Q: The target is the Ecp2 effector protein-like domain-containing protein from Pleosporaceae.

Target sequence: MRGTTLIMSLFFTAITALPQGLSPSINYCAGNKQTIGHCEVLSYVDTTTSASNPPTVKECQEACWSVFMDAGDWAVPLAGKPEGYRQRMVGSPCGFSIAAIPNTTHDFSFAMDNQDIADIIDEVVKRFAPLHGGRVAAEGTVRCDGHEAKWWVSRDAR

Starting minibinder: RRRRRRLNLTRDETEEKFARSLADLLTSARRQGASEEELREVFERAAEQFEYNQRRDDEEEEEEE

The two are predicted to dock like this:
């Protein structure tokens, strides 16, 4: 066991899986709900039934683990980007993306905290996964640093 | 395809944000009823993940020059 636990397992699992030994029953999206972040979520829309392969709760827990382990603020630099630009902040299988609201000005940028992203994923899972047998996809709007934007939680990290 | 993230934190700032994230994870897991063994696993795996992420970020910084 110790001879196989050298950092190799983490190198192989750098993509999406929960590290070996972590309980899948713990909600890794909880974090610290008292954290003062950059964002206020404005809406949640369940898109699970229109998604071809919506992520599972476990996959979204892995996304939250990855978010909290990635130390740093998440930049969302929308200024100067072409219409339809979509920033992928967390990739598949439970991806998180954000973009300007279509057909609005987007000459702005803002930041998101790890907790801001985790709060969205946590609420998406809490609200919608039970309705769909433990799978979920969603979209909505958020206000961060005074700017409104659209977000997605989905397997497609576009 | 490379995931975008902020890489302009100093090492001290990165360590502080990681320590805060780890404390939050451990506190949350305990409130959710995690055993002492489960808490120890969270700590150990998080420390390993932090080291991996630092190596990844250092390599990406070198490649972007």
């Amino acid at each position: 066991m110790r001879g196989t636990t050298l950092i190799m397992s983490l190198f192989f699992t750098a993509i999406t899986a929960l590290p070996q030994g972590l309980s899948p029953s713990i909600n890794y999206c909880a974090g610290n709900k008292q954290t003062i972040g950059h964002c206020e979520v404005l809406s949640y829309v369940d898109t699970t039934t229109s998604a071809s392969n919506p992520p599972t709760v476990k996959e979204c827990q892995e996304a939250c683990w990855s978010v909290f382990m990635d130390a740093g603020d998440w930049a969302v630099p929308l200024a100067g980007k072409p219409e339809g630009y979509r920033q992928r902040m967390v990739g598949s299988p439970c991806g998180f993306s954000i973009a300007a609201i279509p057909n609005t000005t987007h000459d702005f940028s803002f930041a998101m905290d790890n907790q801001d992203i985790a709060d969205i994923i946590d609420e998406v899972v809490k609200r919608f996964a039970p309705l769909h047998g433990g799978r979920v996809a969603a979209e909505g709007t958020v206000r961060c640093d005074g700017h409104e934007a659209k977000w997605w939680v989905s397997r497609d990290a576009r | 395809r490379r995931r975008r993230r902020r890489l302009n934190l100093t090492r001290d700032e990165t360590e502080e944000k990681f320590a805060r994230s780890l404390a939050d994870l451990l506190t949350s897991a305990r409130r959710q009823g995690a055993s002492e063994e489960e808490l120890r696993e969270v700590f150990e795996r998080a420390a390993e993940q932090f080291e991996y992420n630092q190596r990844r970020d250092d390599e990406e910084e070198e490649e972007e020059e």

All structures and binding effects here are computed rather than measured.

What does the binder mutation pair E41D/E51Y do?

A: It is computed to be unfavorable. In the binder's second helix, E41 only grazes target G21, and the shorter aspartate loses even that. Position 51 has no stable contact either way. Elsewhere, binder R3 loses its salt bridge to target D70.

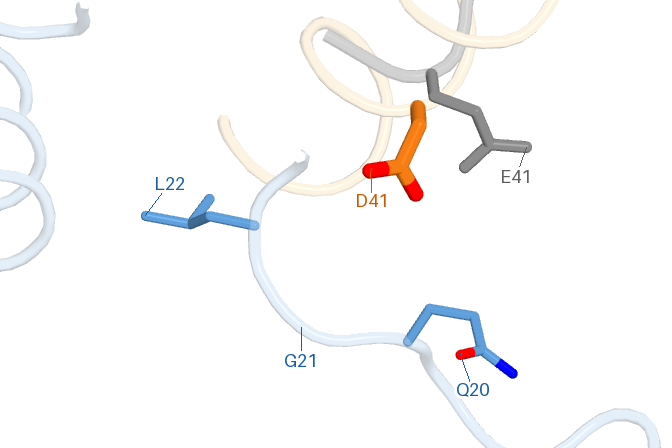
E41D beside target Q20, G21 and L22, with the old side chain gray, the new one orange and target residues blue. Here and below, any dashes link polar atoms that lie close in one sampled model; the text counts only contacts that most of the models share.

Q: What about E48L/Y52W in the same helix?

A: That design is predicted to bind more weakly. Neither position holds a contact before or after, so the new hydrophobic side chains find no partner. Binder R3 lets go of target D70 and M89, though the link to these mutations is unclear.

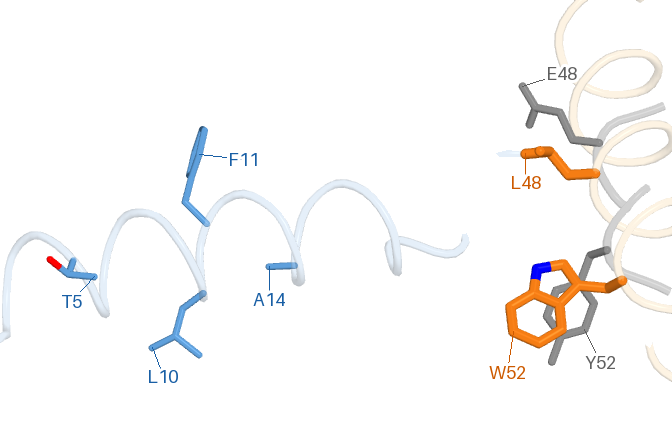
E48L/Y52W with target T5, L10, F11 and A14.

Q: And Y52L/N53Y?

A: This is computed to be strongly unfavorable. Binder N53 hydrogen-bonds to the backbone of target M69; tyrosine makes no lasting contact, and the pose shifts. Since position 52 stays unengaged, the lost bond is the likelier cause.

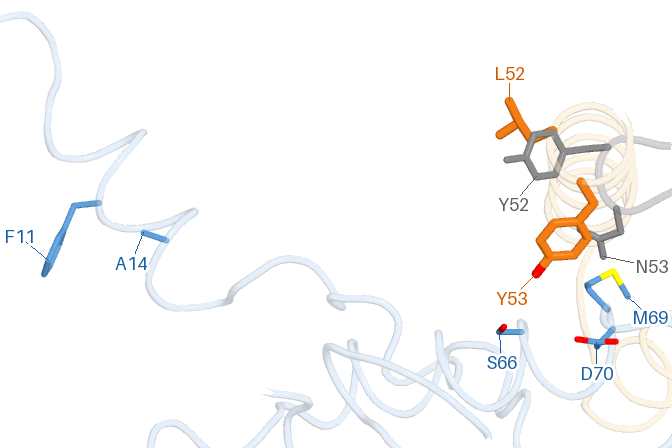
Y52L/N53Y with target F11, S66, M69 and D70.

Q: How does R1E/E48F fare?

A: Binding is predicted to weaken. E1, at the tip of the binder's N-terminal loop, just brushes target R88, and F48 finds no partner. The pose moves, and binder R4 replaces R3 in the salt bridge to target D70.

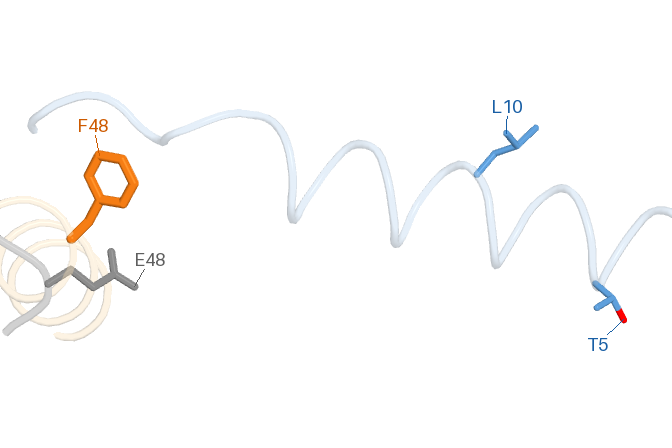
E48F with target T5 and L10.

Q: What happens with L25V/E41V?

A: It is predicted to bind more tightly and becomes the best design so far. In the first helix, the smaller V25 rests on target F68 and M69, where leucine met W65 and F68. V41 settles against target G21, and binder S21 gains a hydrogen bond to target N114. Compact nonpolar side chains may seat both helices better, but neither mutation is tested alone.

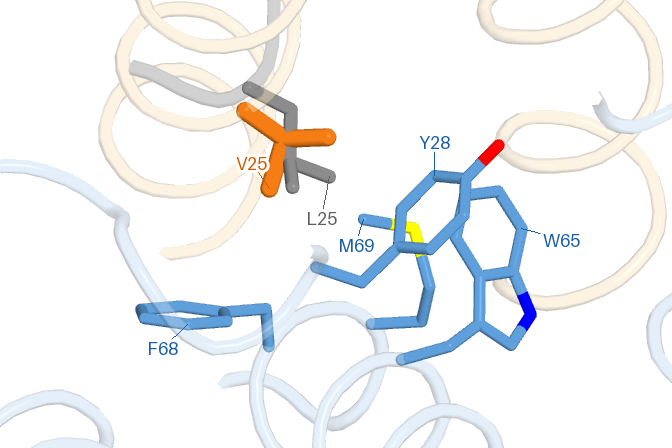
L25V with target Y28, W65, F68 and M69.

Q: On that background, what does R2K/R4P do?

A: Predicted binding is about the same, so it is not kept. Binder position 2 still skims target R88. P4 gives up arginine's salt bridge to target D70 but lies against W74, A75 and Q87, which may compensate.

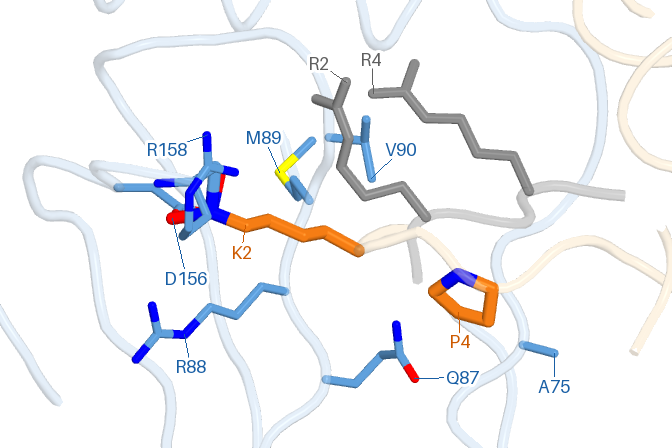
R2K/R4P near target A75, Q87 and R88, with the old binder overlaid on the new pose.

Q: What about A29W/V42E?

A: The design is predicted to bind much more weakly, even though W29, in the first helix, reaches target I26 and Y28. In the second, V42 sits against target L22 and W65; glutamate trades that packing for a hydrogen bond to W65. Putting a charge on this hydrophobic patch is plausibly costly.

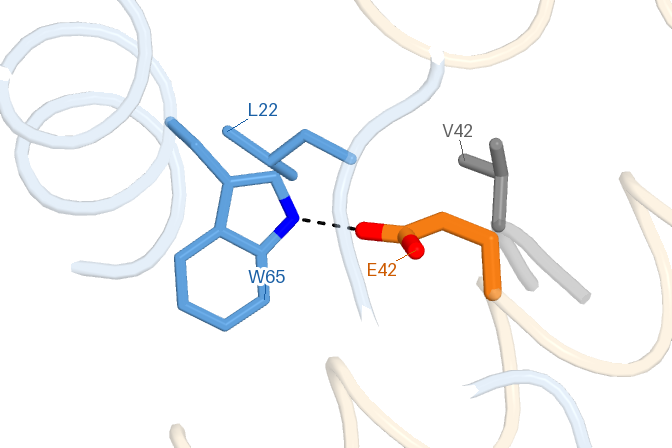
V42E with target L22 and W65.

Q: And R1Q/R2K?

A: No real change is computed. Both new residues merely graze target R88, suggesting that the binder's tip contributes little.

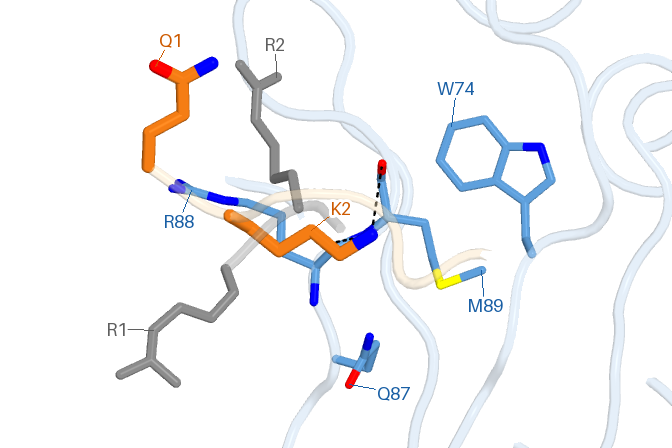
R1Q/R2K near target Q87, R88 and M89, with the old binder overlaid on the new pose.

Q: How does K17T/V42Y turn out?

A: It is computed to be unfavorable. In the first helix, T17 touches target A71 but cannot keep lysine's salt bridge to target D73. Y42 hydrogen-bonds to target Y28 and still meets W65, but leaves L22, as glutamate did. Either loss could matter.

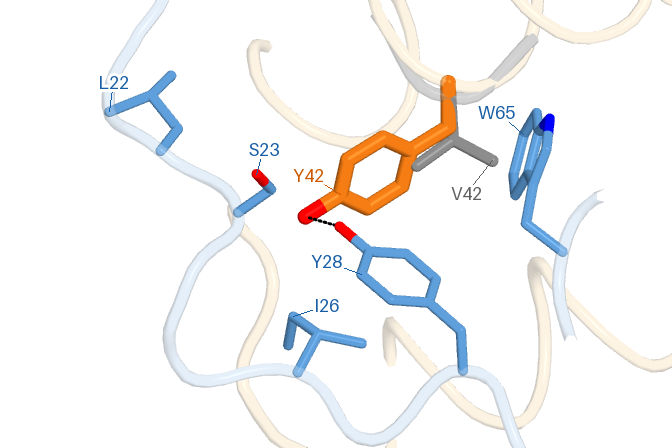
V42Y near target L22, Y28 and W65, with the old binder overlaid on the new pose.

Q: What does R2M/V25R do?

A: Much weaker binding is predicted. Binder M2 hardly reaches the target. R25 still lies on target F68 and M69, but binder S21 loses its packing on F68 and its bond to target N114. A long, charged side chain probably crowds a spot that suits valine.

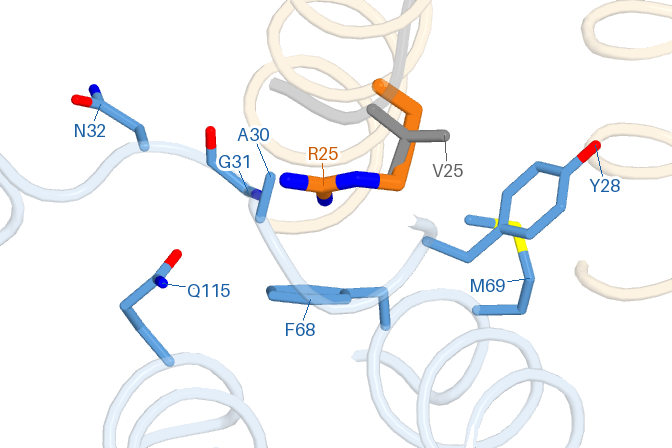
V25R with target Y28, F68 and M69.

Q: And K17P/S28L, both in the first helix?

A: The pair is computed to be very unfavorable. P17 loses the salt bridge to target D73, and proline may distort the helix. L28 moves from target G31 to N27 and A30, while binder V25 leaves target F68. The two effects cannot be separated.

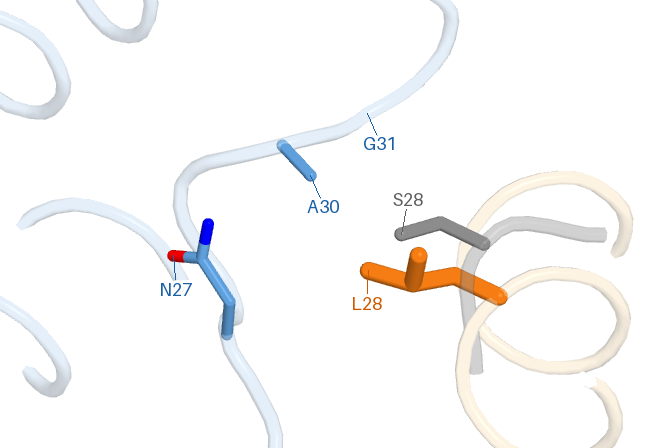
S28L with target N27, A30 and G31.

Q: What about R4F/S21N?

A: It is computed to be favorable, and is now the best design so far. F4 leans on target Q87, giving up arginine's contacts with target D70 and W74. N21 keeps serine's packing on target F68 and its hydrogen bonds to the F68 backbone and N114. Binder K17 switches its salt bridge from target D73 to D113. These contacts do not clearly explain the gain.

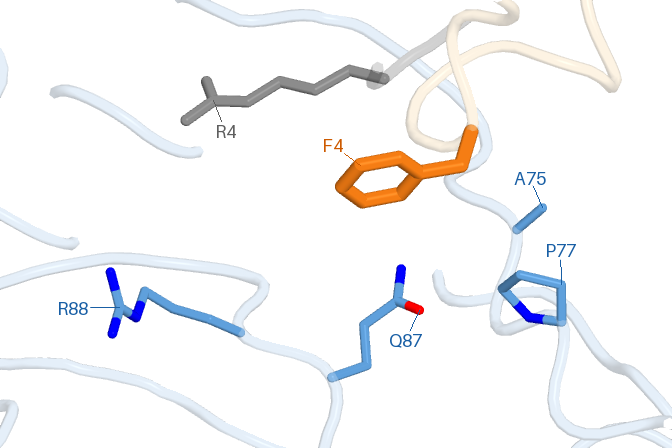
R4F near target A75, P77 and Q87, with the old binder overlaid on the new pose.

Q: From there, what does R5K/L7V do?

A: It leaves predicted binding essentially unchanged. In the binder's loop, K5 preserves the salt bridge to target D70 and adds contact with W74, while the shorter V7 slips off target A75.

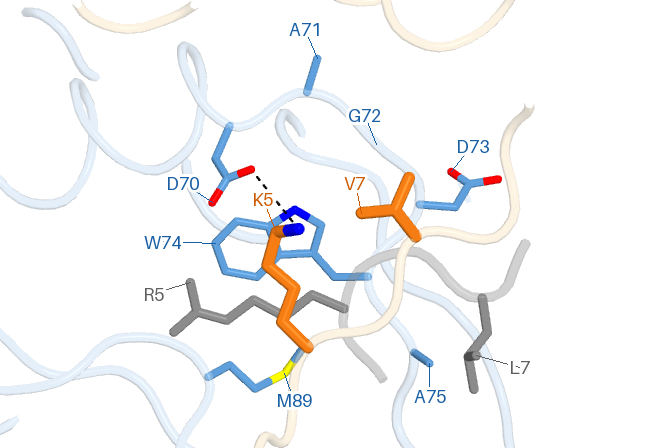
R5K/L7V with target D70, D73, W74 and A75.

Q: And R2K/L9M?

A: The computed effect is neutral. Binder K2 only brushes target Q87, and methionine covers target G72 as leucine did.

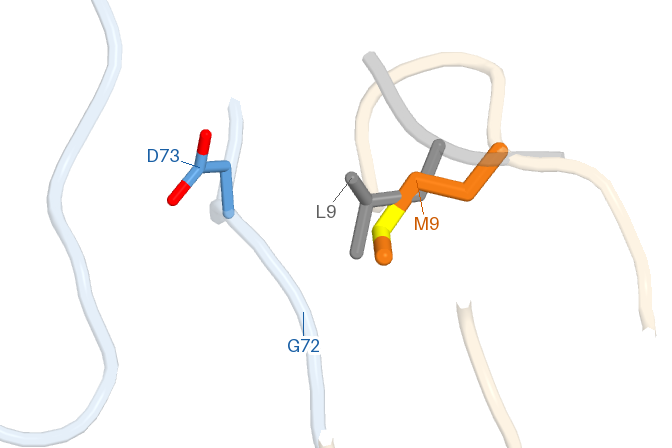
L9M with target G72 and D73.

Q: How about L9V/R45K?

A: Binding is predicted to stay about level. V9 no longer reaches target G72. In the second helix, K45 loses arginine's contact with target L22 and its hydrogen bond to the Q20 backbone, but keeps W65 and picks up P19. Both positions appear tolerant.

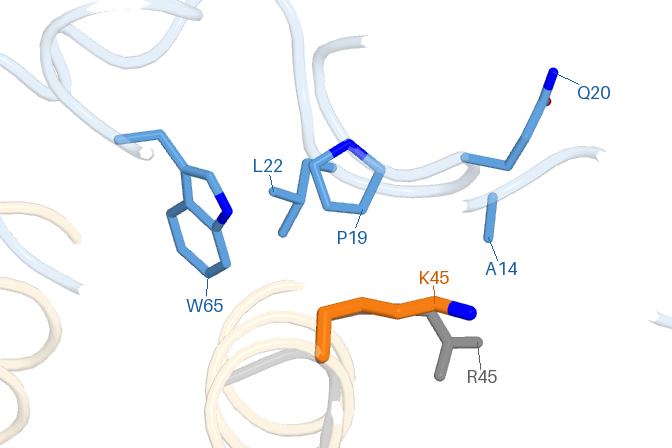
R45K with target P19, Q20, L22 and W65.

Q: What happens with R5H/R6E?

A: This design is predicted to bind more weakly. Both binder arginines form salt bridges with target D70, and neither replacement does. E6 also leaves target W74, making just a backbone hydrogen bond with target D73. This acidic loop probably favors a positive partner.

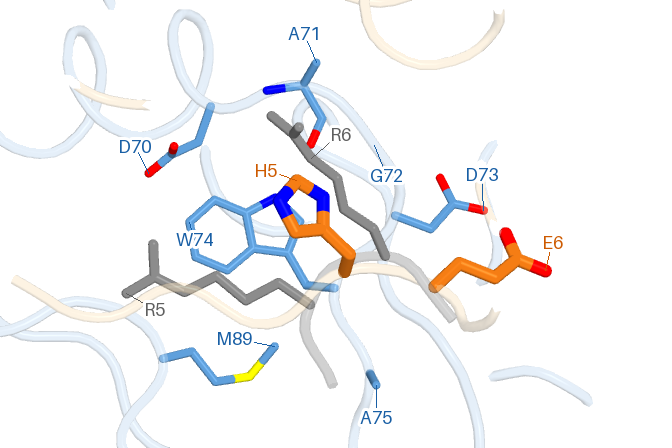
R5H/R6E with target D70, D73 and W74.

Q: And D24R/N53Q?

A: It is computed to be highly unfavorable. In the first helix, R24 leaves target G31 and N32 for F68 and D113, and binder K17 loses its own salt bridge to D113. Q53, like tyrosine earlier, misses the target M69 backbone. Asparagine's exact reach may matter, though both replacements come with a second mutation.

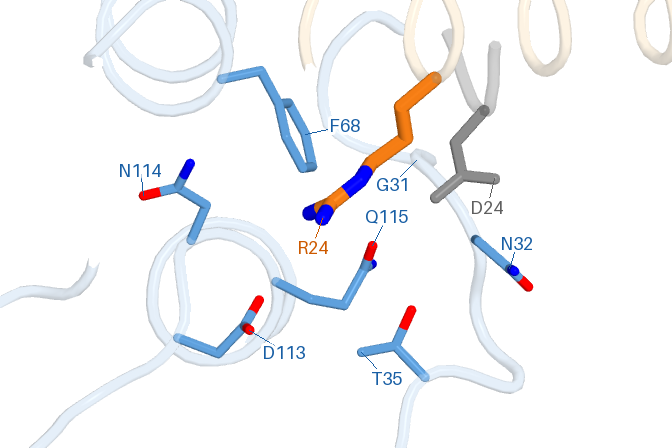
D24R with target G31, N32, F68 and D113.

Q: What does F4P/R5K do?

A: No appreciable difference is predicted, so it is not kept. P4 trades target Q87 for W74 and M89. K5 exchanges the salt bridge to target D70 for a backbone hydrogen bond with target A75, suggesting that this bridge is dispensable.

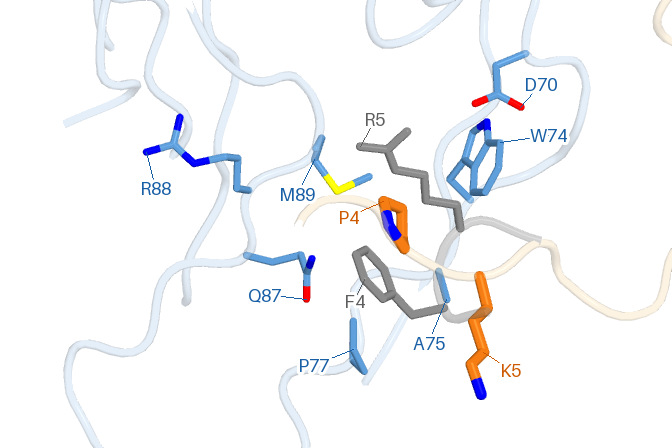
F4P/R5K with target D70, W74, A75, Q87 and M89.

Q: Which design is best overall?

A: The one carrying R4F/S21N/L25V/E41V. It is predicted to bind much more tightly than the start, with a confidently modelled interface.

Final sequence: RRRFRRLNLTRDETEEKFARNLADVLTSARRQGASEEELRVVFERAAEQFEYNQRRDDEEEEEEE

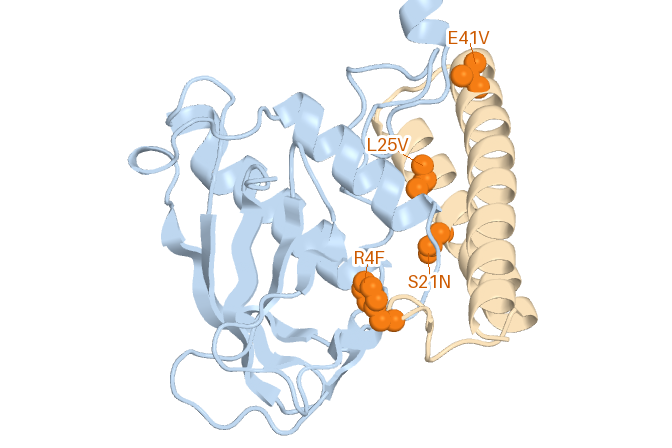
The final complex, with the target pale blue, the binder pale orange and side chains that differ from the start as orange spheres.

Q: What does this target want from a binder?

A: The predictions favor nonpolar packing over target L22, W65, F68 and M69, supplied by binder F18, V25, V42 and A46, with V41 against target G21. Around that core, they favor short polar side chains: binder N21 bonding to target F68 and N114, N53 to the target M69 backbone, and D24 beside target G31 and N32. Positive residues suit the acidic rim, with binder R6 and R56 at target D70 and binder K17 at target D113. The rest of the N-terminal loop is fairly forgiving.

Judging from paired mutations, the predictions argue against a charge at binder position 25 or 42, a large aromatic at 42, replacing K17 or N53, and an acid at 6. Added hydrophobic side chains at 48, 51 and 52 find nothing to hold and bring no predicted benefit.